Sequence changes in a nanobody designed against FlgA

The target, flagellar biosynthesis protein FlgA from a Planctomycetota bacterium (possibly one domain of it): MKIRSKRPGPLVIADAKLRLRRGEVVEVKALSPQGEGALSRGFIEQVADETPVGVPDAPKAAPQTPAEYDRLSVAEAIEQIGDESDPKKLEALLKTEKRKTVLDALKRRLQEVKPGGTQ

The starting nanobody: QVQLVESGGGLVQAGGSLRLSCAASGSISNYLSTGWYRQAPGKQRELVATIVDYVIIAYADSVKGRFTISRDNAKNTVYLQMNSLKPEDTAVYYCRHRLRYYGGSVSYWGQGTQVTVSS

The two are predicted to dock like this:
Amino acid sequence: MKIRSKRPGPLVIADAKLRLRRGEVVEVKALSPQGEGALSRGFIEQVADETPVGVPDAPKAAPQTPAEYDRLSVAEAIEQIGDESDPKKLEALLKTEKRKTVLDALKRRLQEVKPGGTQ
Amino acid sequence: QVQLVESGGGLVQAGGSLRLSCAASGSISNYLSTGWYRQAPGKQRELVATIVDYVIIAYADSVKGRFTISRDNAKNTVYLQMNSLKPEDTAVYYCRHRLRYYGGSVSYWGQGTQVTVSS
Repeated sequence: MKIRSKRPGPLVIADAKLRLRRGEVVEVKALSPQGEGALSRGFIEQVADETPVGVPDAPKAAPQTPAEYDRLSVAEAIEQIGDESDPKKLEALLKTEKRKTVLDALKRRLQEVKPGGTQ
Repeated sequence: QVQLVESGGGLVQAGGSLRLSCAASGSISNYLSTGWYRQAPGKQRELVATIVDYVIIAYADSVKGRFTISRDNAKNTVYLQMNSLKPEDTAVYYCRHRLRYYGGSVSYWGQGTQVTVSS
């Protein structure tokens, strides 16, 4: 059977060792217990057998690791940082980012997401 | 609510220039950033330029040295100056504003403006 992730970001089905990107289609013999739960909650959907496996021409998944950020251009990284609201992720990126303009965007974004940082 | 209106598109000869504007209707007190995107027929939408905090600026490699993003705070307007235009710059251009909202952000998209560059 083929399944598609409906989550906006990465979806993990741990008992099946599956990690699905946004809109990714994979083929499985059967759903695990956690896979059945994801299906019932609408996090995945079953799709036709003729559906190509892999990531379709769907919106790009948000980067989750420093390595994924390093593959982005400076402009793309800055745009993705603007969509990140978790200060722990932003702090982790600060430790590994080397590109000056991206570092400036990270520092600015951390100030934006701080409690009491209202204008 | 905020509405974004792109203007300044049109038909131009290769080597020519256009200035796109992204004007916000209504009052904007919590502005964070703007991205200019473009989508050519049969292609995915791509980031062209970004501006954060009026000073953090980056461009796609394909437009560096030809395009300039800027913001006029008094007019709540972001500009994209496009010089030395090429036929491959032909696309619908969209602006995206990010505004602060309770420690996160909210995005607004314009309806797009057509840019056509003839040889």

The site is mainly helical. One target stretch supplies nonpolar Val74, Ala75 and Ile78 beside acidic Glu76, Glu79 and Asp83, and another supplies Asp104, Ala105, Arg108, Arg109 and Glu112. Numbering is sequential along each chain, not by an antibody scheme. All structures and outcomes here are computed, and none has been checked by experiment. Each mutant changes the running best, initially the starting nanobody, and is compared with it.

The first mutant is Tyr108→Phe, at a CDR3 position with no lasting target contact. The modelled interface is about as good as before, and the change is not kept. The pose shifts, but Phe makes no lasting contact either, so the hydroxyl seems dispensable.

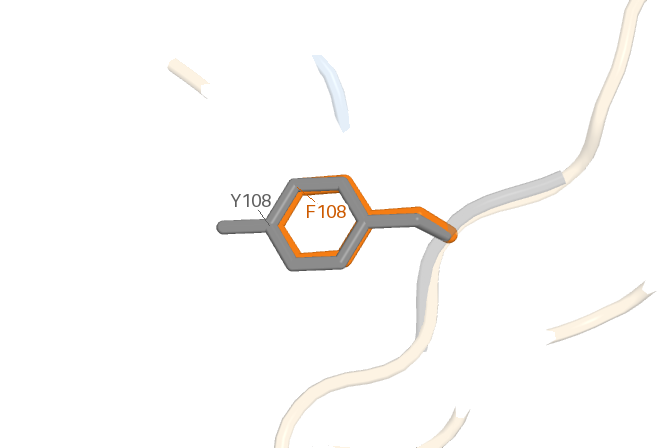
Tyr108→Phe with no target residue close enough to draw; close-ups show old side chains in gray, new ones in orange and target residues in blue. In every panel, a dashed line is a polar contact in that particular model; the text goes by what most predictions agree on, which may be fewer bonds.

Next come Ser29→His in CDR1 with Gly104→Tyr and Ser105→Tyr in CDR3. The old residues only graze the target: Ser29 at Gln119, Gly104 at Ser85, and Ser105 at Gly82 and Arg109. The calculation strongly disfavors this set. Tyr105 hydrogen-bonds to the target's Asp83 backbone and rests against its Arg109, but His29 and Tyr104 find no stable partner. The pose moves, and binder Arg100 stops packing against target Glu112. The added bulk may displace CDR3.

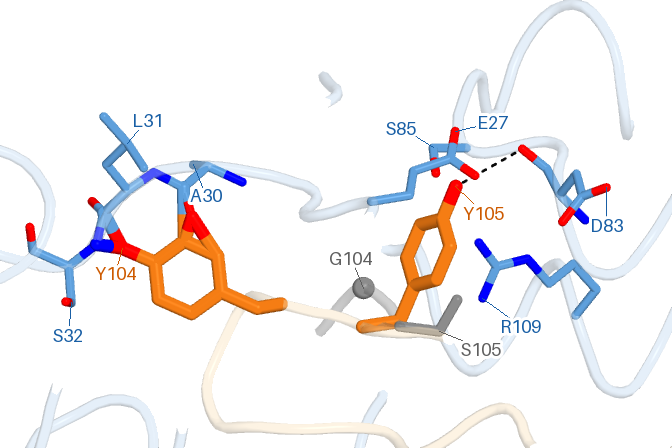
Ser105→Tyr and Gly104→Tyr, with target residues including Asp83, Ser85 and Arg109.

Asp53→Glu lengthens a CDR2 side chain that lies against target Arg108 and forms a salt bridge with it. The modelled interface deteriorates sharply, and no reliable pose emerges. Since the charge is preserved, the likely problem is reach: an extra methylene may misplace the carboxylate.

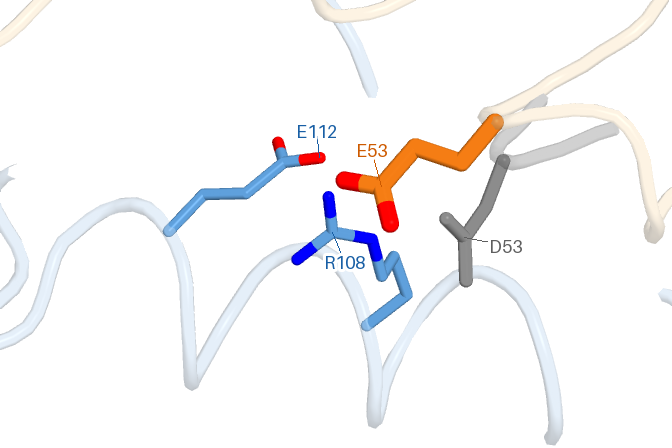
Asp53→Glu, with target Arg108 and Glu112.

Another mutant combines Thr50→Val, Tyr101→Gln and Tyr108→Phe. Thr50, in CDR2, sits against target Ala75, Ile78 and Glu79 and hydrogen-bonds to Glu79; neither tyrosine holds a contact. The calculation is indifferent, and the running best stays. In a shifted pose, Val50 retains Ala75 and Ile78 but loses Glu79, while Gln101 and Phe108 remain unengaged. A nonpolar side chain of similar shape may suit this patch well enough to offset the lost bond.

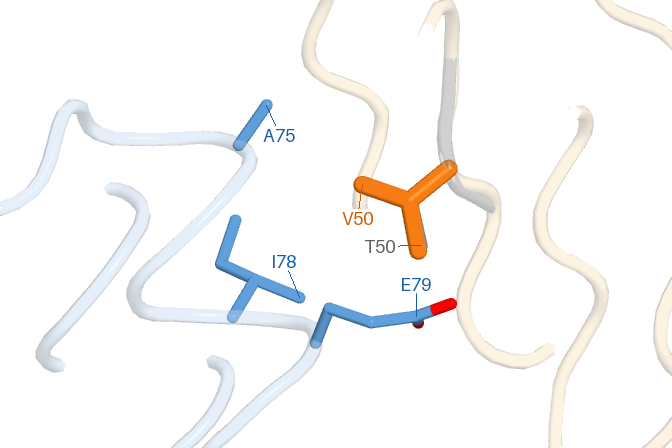
Thr50→Val, with target Ala75, Ile78 and Glu79.

Arg98→His alters a CDR3 residue that forms salt bridges with target Glu79 and Asp83, hydrogen-bonds to the Glu79 backbone and lies against Gly82. The change is expected to hurt. His98 keeps only the Gly82 contact. As the pose shifts, binder Ser105 gains a bond to the Gly82 backbone, but binder Arg100 loses its hold on target Glu112. Shorter and mostly neutral, histidine probably cannot serve the acidic pair.

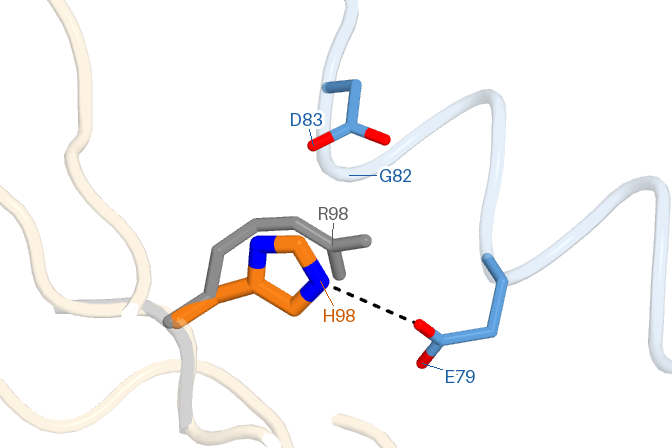
Arg98→His, with target Glu79, Gly82 and Asp83.

Ser29→Pro, Leu32→Phe and Ser105→Asp arrive together. Leu32, in CDR1, leans on target Glu112, while the serines make only the glancing contacts described above. The calculation heavily disfavors the mutant and cannot place it with confidence. Proline may distort CDR1, or Asp105 may be repelled by target Asp83, but the causes cannot be separated.

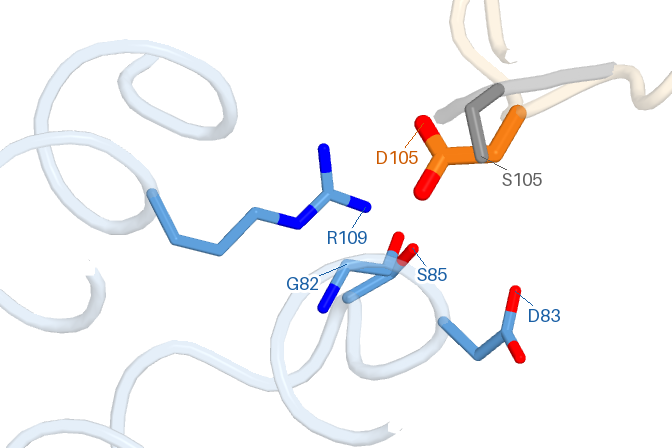
Ser105→Asp, with target Gly82, Asp83, Ser85 and Arg109.

Leu32→Phe appears again, with Tyr31→Arg and Tyr59→Asn. Besides Leu32's contact with target Glu112, Tyr59 brushes target Ala75, and Tyr31 has no stable partner. The modelled interface deteriorates. Neither Arg31 nor Phe32 engages the target, and Asn59 still brushes Ala75. In the altered pose, binder Arg100 trades its backbone bond to Glu112 for a salt bridge, and binder Ile56 and Tyr102 reach target Ile78 and Lys114, respectively. These gains apparently do not cover the losses at Glu112.

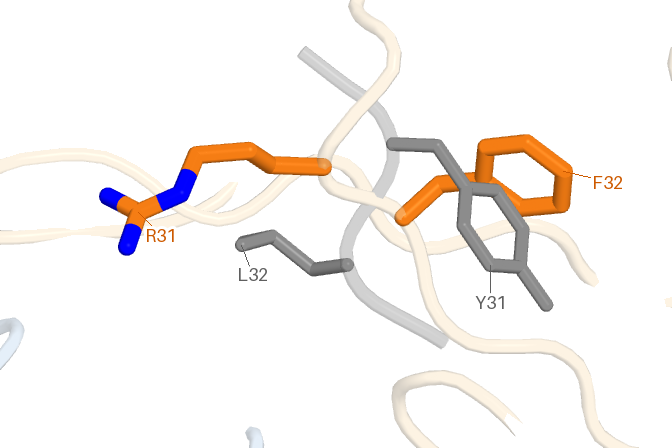
Leu32→Phe and Tyr31→Arg, with no target residue near enough to draw.

The next mutant carries Leu32→Ile, Ile57→Pro and Ser105→Asp. Leu32 rests on target Glu112, Ile57 skims target Thr101, and Ser105 lies at the edge of Gly82 and Arg109. The set is expected to hurt badly, and it yields no dependable pose. Proline could disrupt the CDR2 strand, and Asp105 is again a suspect, though neither is tested alone.

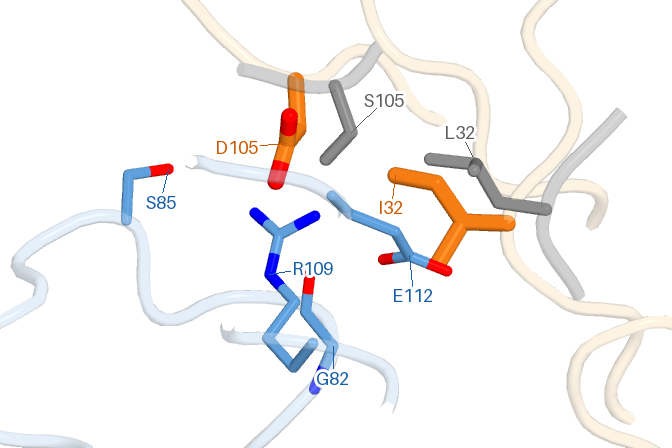
Ser105→Asp and Leu32→Ile, with target Gly82, Ser85, Arg109 and Glu112.

Thr34→Ile changes a CDR1 residue in marginal contact with target Glu79. The modelled interface suffers a large deterioration, leaving no trustworthy pose. So faint a contact does not explain this; the threonine may instead support the nanobody's own structure.

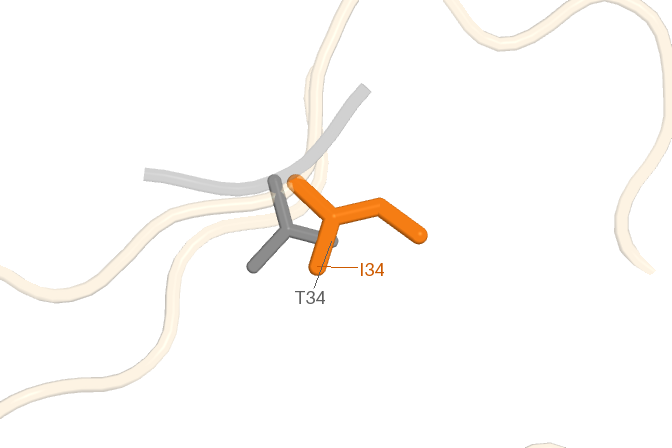
Thr34→Ile, with no target residue within drawing range.

Leu32→Tyr, Thr50→Tyr and Arg100→Lys all affect interface residues. Leu32 and Arg100 lie against target Glu112, with Arg100 also bonding to its backbone, and Thr50 covers target Ala75, Ile78 and Glu79. The calculation strongly disfavors the combination and settles on no convincing pose. Tyrosine may be too large for the space at position 50, although the other changes could contribute.

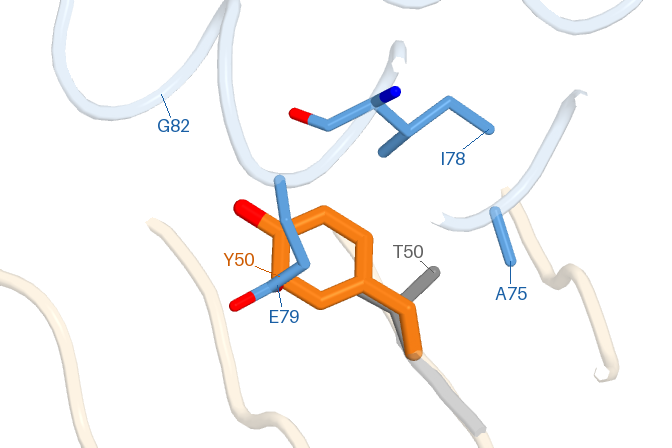
Thr50→Tyr, with target Ala75, Ile78, Glu79 and Gly82.

Thr50→Ser, Arg98→Lys and Ser105→Gly each trim a side chain. Thr50 and Arg98 both bond to target Glu79, Arg98 also pairs with Asp83, and Ser105 grazes Arg109. A steep deterioration follows in the model, with the binder's placement uncertain. Lysine keeps the charge but lacks arginine's broad hydrogen-bonding group, and serine offers less nonpolar surface than threonine; either could matter.

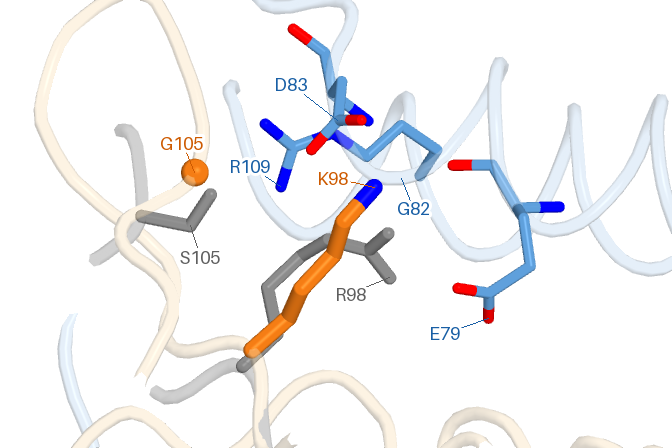
Arg98→Lys and Ser105→Gly, with target Glu79, Gly82, Asp83 and Arg109.

Leu32→Arg and Val52→Tyr are then combined with Arg98→Glu. Leu32 contacts target Glu112, Val52 lightly meets target Ile78 and Arg108, and Arg98 bridges Glu79 and Asp83. This mutant is expected to hurt greatly, and no credible pose results. Placing a negative charge opposite the acidic pair is a plausible cause, though it is not isolated.

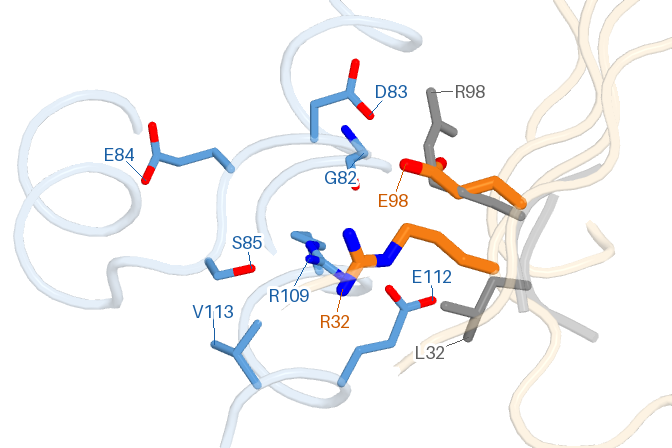
Arg98→Glu and Leu32→Arg, with target residues including Gly82, Asp83, Arg109 and Glu112.

In the mutant with Ser29→Gly, Gly35→Glu and Thr50→Ser, the old Ser29 skims target Gln119, while CDR1's Gly35 just reaches target Glu79, the hydrogen-bond partner of Thr50. The calculation disfavors it by a wide margin and leaves the pose unresolved. Glu35 would plausibly crowd and repel Glu79, and Ser50 may weaken the packing nearby.

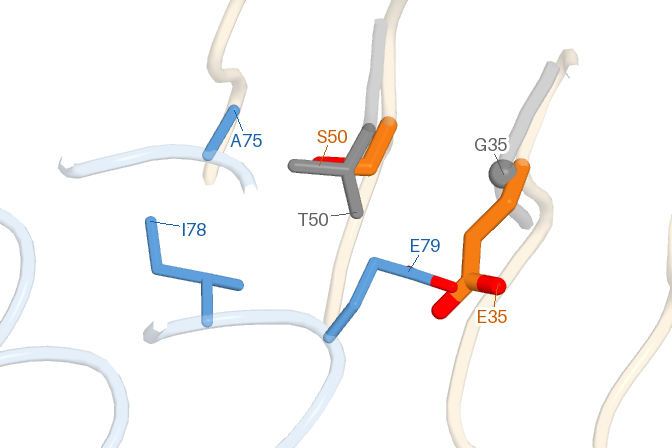
Thr50→Ser and Gly35→Glu, with target Ala75, Ile78 and Glu79.

Gly35→Ser, Thr50→Val and Ser105→Thr revisit familiar positions. Gly35 is at the fringe of target Glu79, Thr50 bonds to it, and Ser105 grazes target Gly82 and Arg109. The modelled interface improves, and all three changes enter the running best. In a shifted pose, Ser35 hydrogen-bonds to Glu79, Val50 sits against target Ala75 and Ile78, and Thr105 hydrogen-bonds to Arg109. Ser35 seems to take over the polar role that position 50 gives up, but the credit belongs to the set.

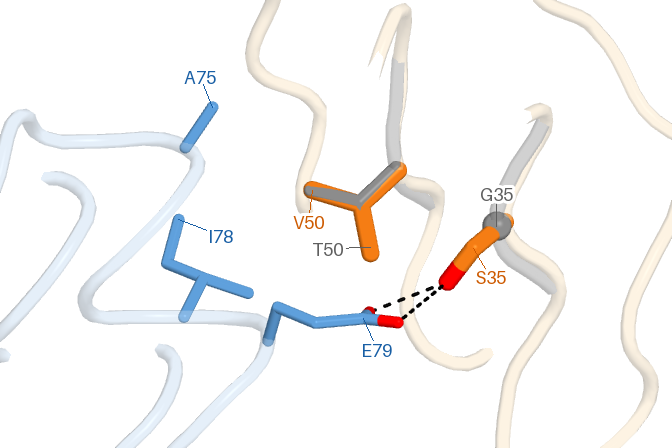
Thr50→Val and Gly35→Ser, with target Ala75, Ile78 and Glu79.

On this background, Arg96→Lys replaces a CDR3 residue salt-bridged to target Glu79 and Asp83. The change is expected to make little difference and is not kept. The pose shifts, and Lys96 pairs with Glu79 alone. Positive charge may suffice here, perhaps because binder Arg98 can still serve Asp83.

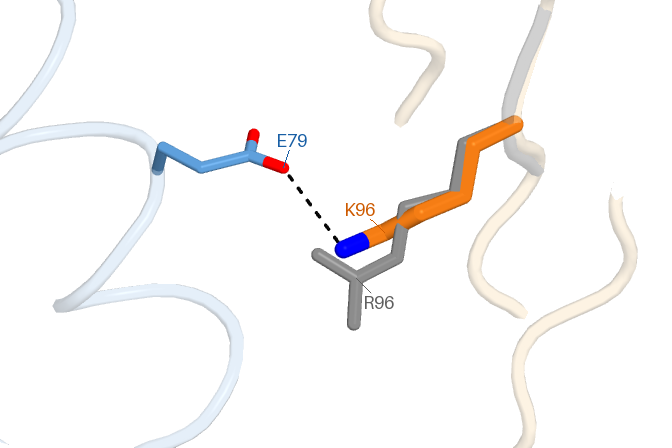
Arg96→Lys, with target Glu79.

Tyr101→Gln is tried by itself, at a CDR3 position with no persistent target contact. The calculation favors it, and it joins the running best. Gln101 has no persistent contact either, but binder Arg98 gains a hydrogen bond to the target's Gly82 backbone. The effect is probably indirect, through loop shape, and may depend on background, since the earlier mutant containing this change was neutral.

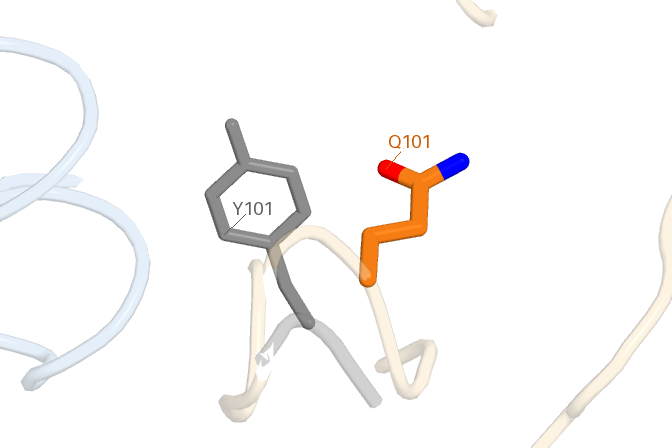
Tyr101→Gln, with no target residue close enough to appear.

The best design overall carries Gly35→Ser, Thr50→Val, Tyr101→Gln and Ser105→Thr. Its interface is confidently predicted, and the calculation favors it greatly over the start.

Final sequence: QVQLVESGGGLVQAGGSLRLSCAASGSISNYLSTSWYRQAPGKQRELVAVIVDYVIIAYADSVKGRFTISRDNAKNTVYLQMNSLKPEDTAVYYCRHRLRQYGGTVSYWGQGTQVTVSS

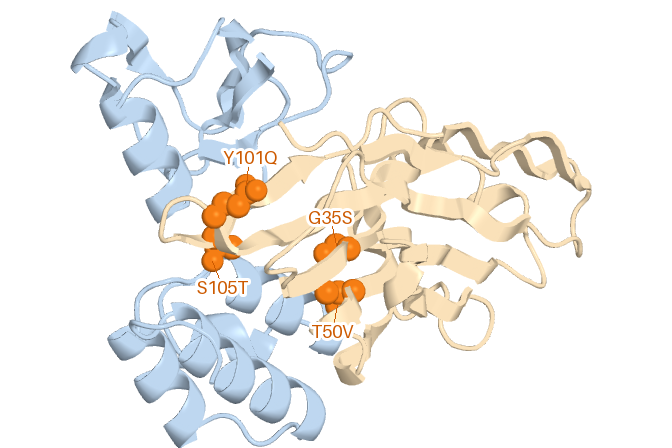
The final complex, with the target pale blue, the binder pale orange and side chains that differ from the start as orange spheres.

The predictions favor a binder that surrounds the target's Glu79 and Asp83 with positive charge and hydrogen-bond donors: Arg at binder position 98, Arg or Lys at 96, and the hydroxyls of Ser35 and Tyr37. Binder Leu47, Val50 and Ala58 cover the target patch around Val74, Ala75 and Ile78, where modest nonpolar side chains appear to fit. On the other target stretch, the favored design sets binder Ile56 against Asp104 and Ala105, the short Asp53 against Arg108, Thr105 against Arg109, and Leu32 and Arg100 against Glu112. Away from the contacts, it has Gln at 101.

The predictions disfavor Glu at binder position 53, Ile at 34 and His at 98. With less certainty, because these changes came in groups, they also argue against acids at 35, 98 or 105, aromatic bulk at 50, 104 or 105, prolines at 29 or 57, and replacing Leu32.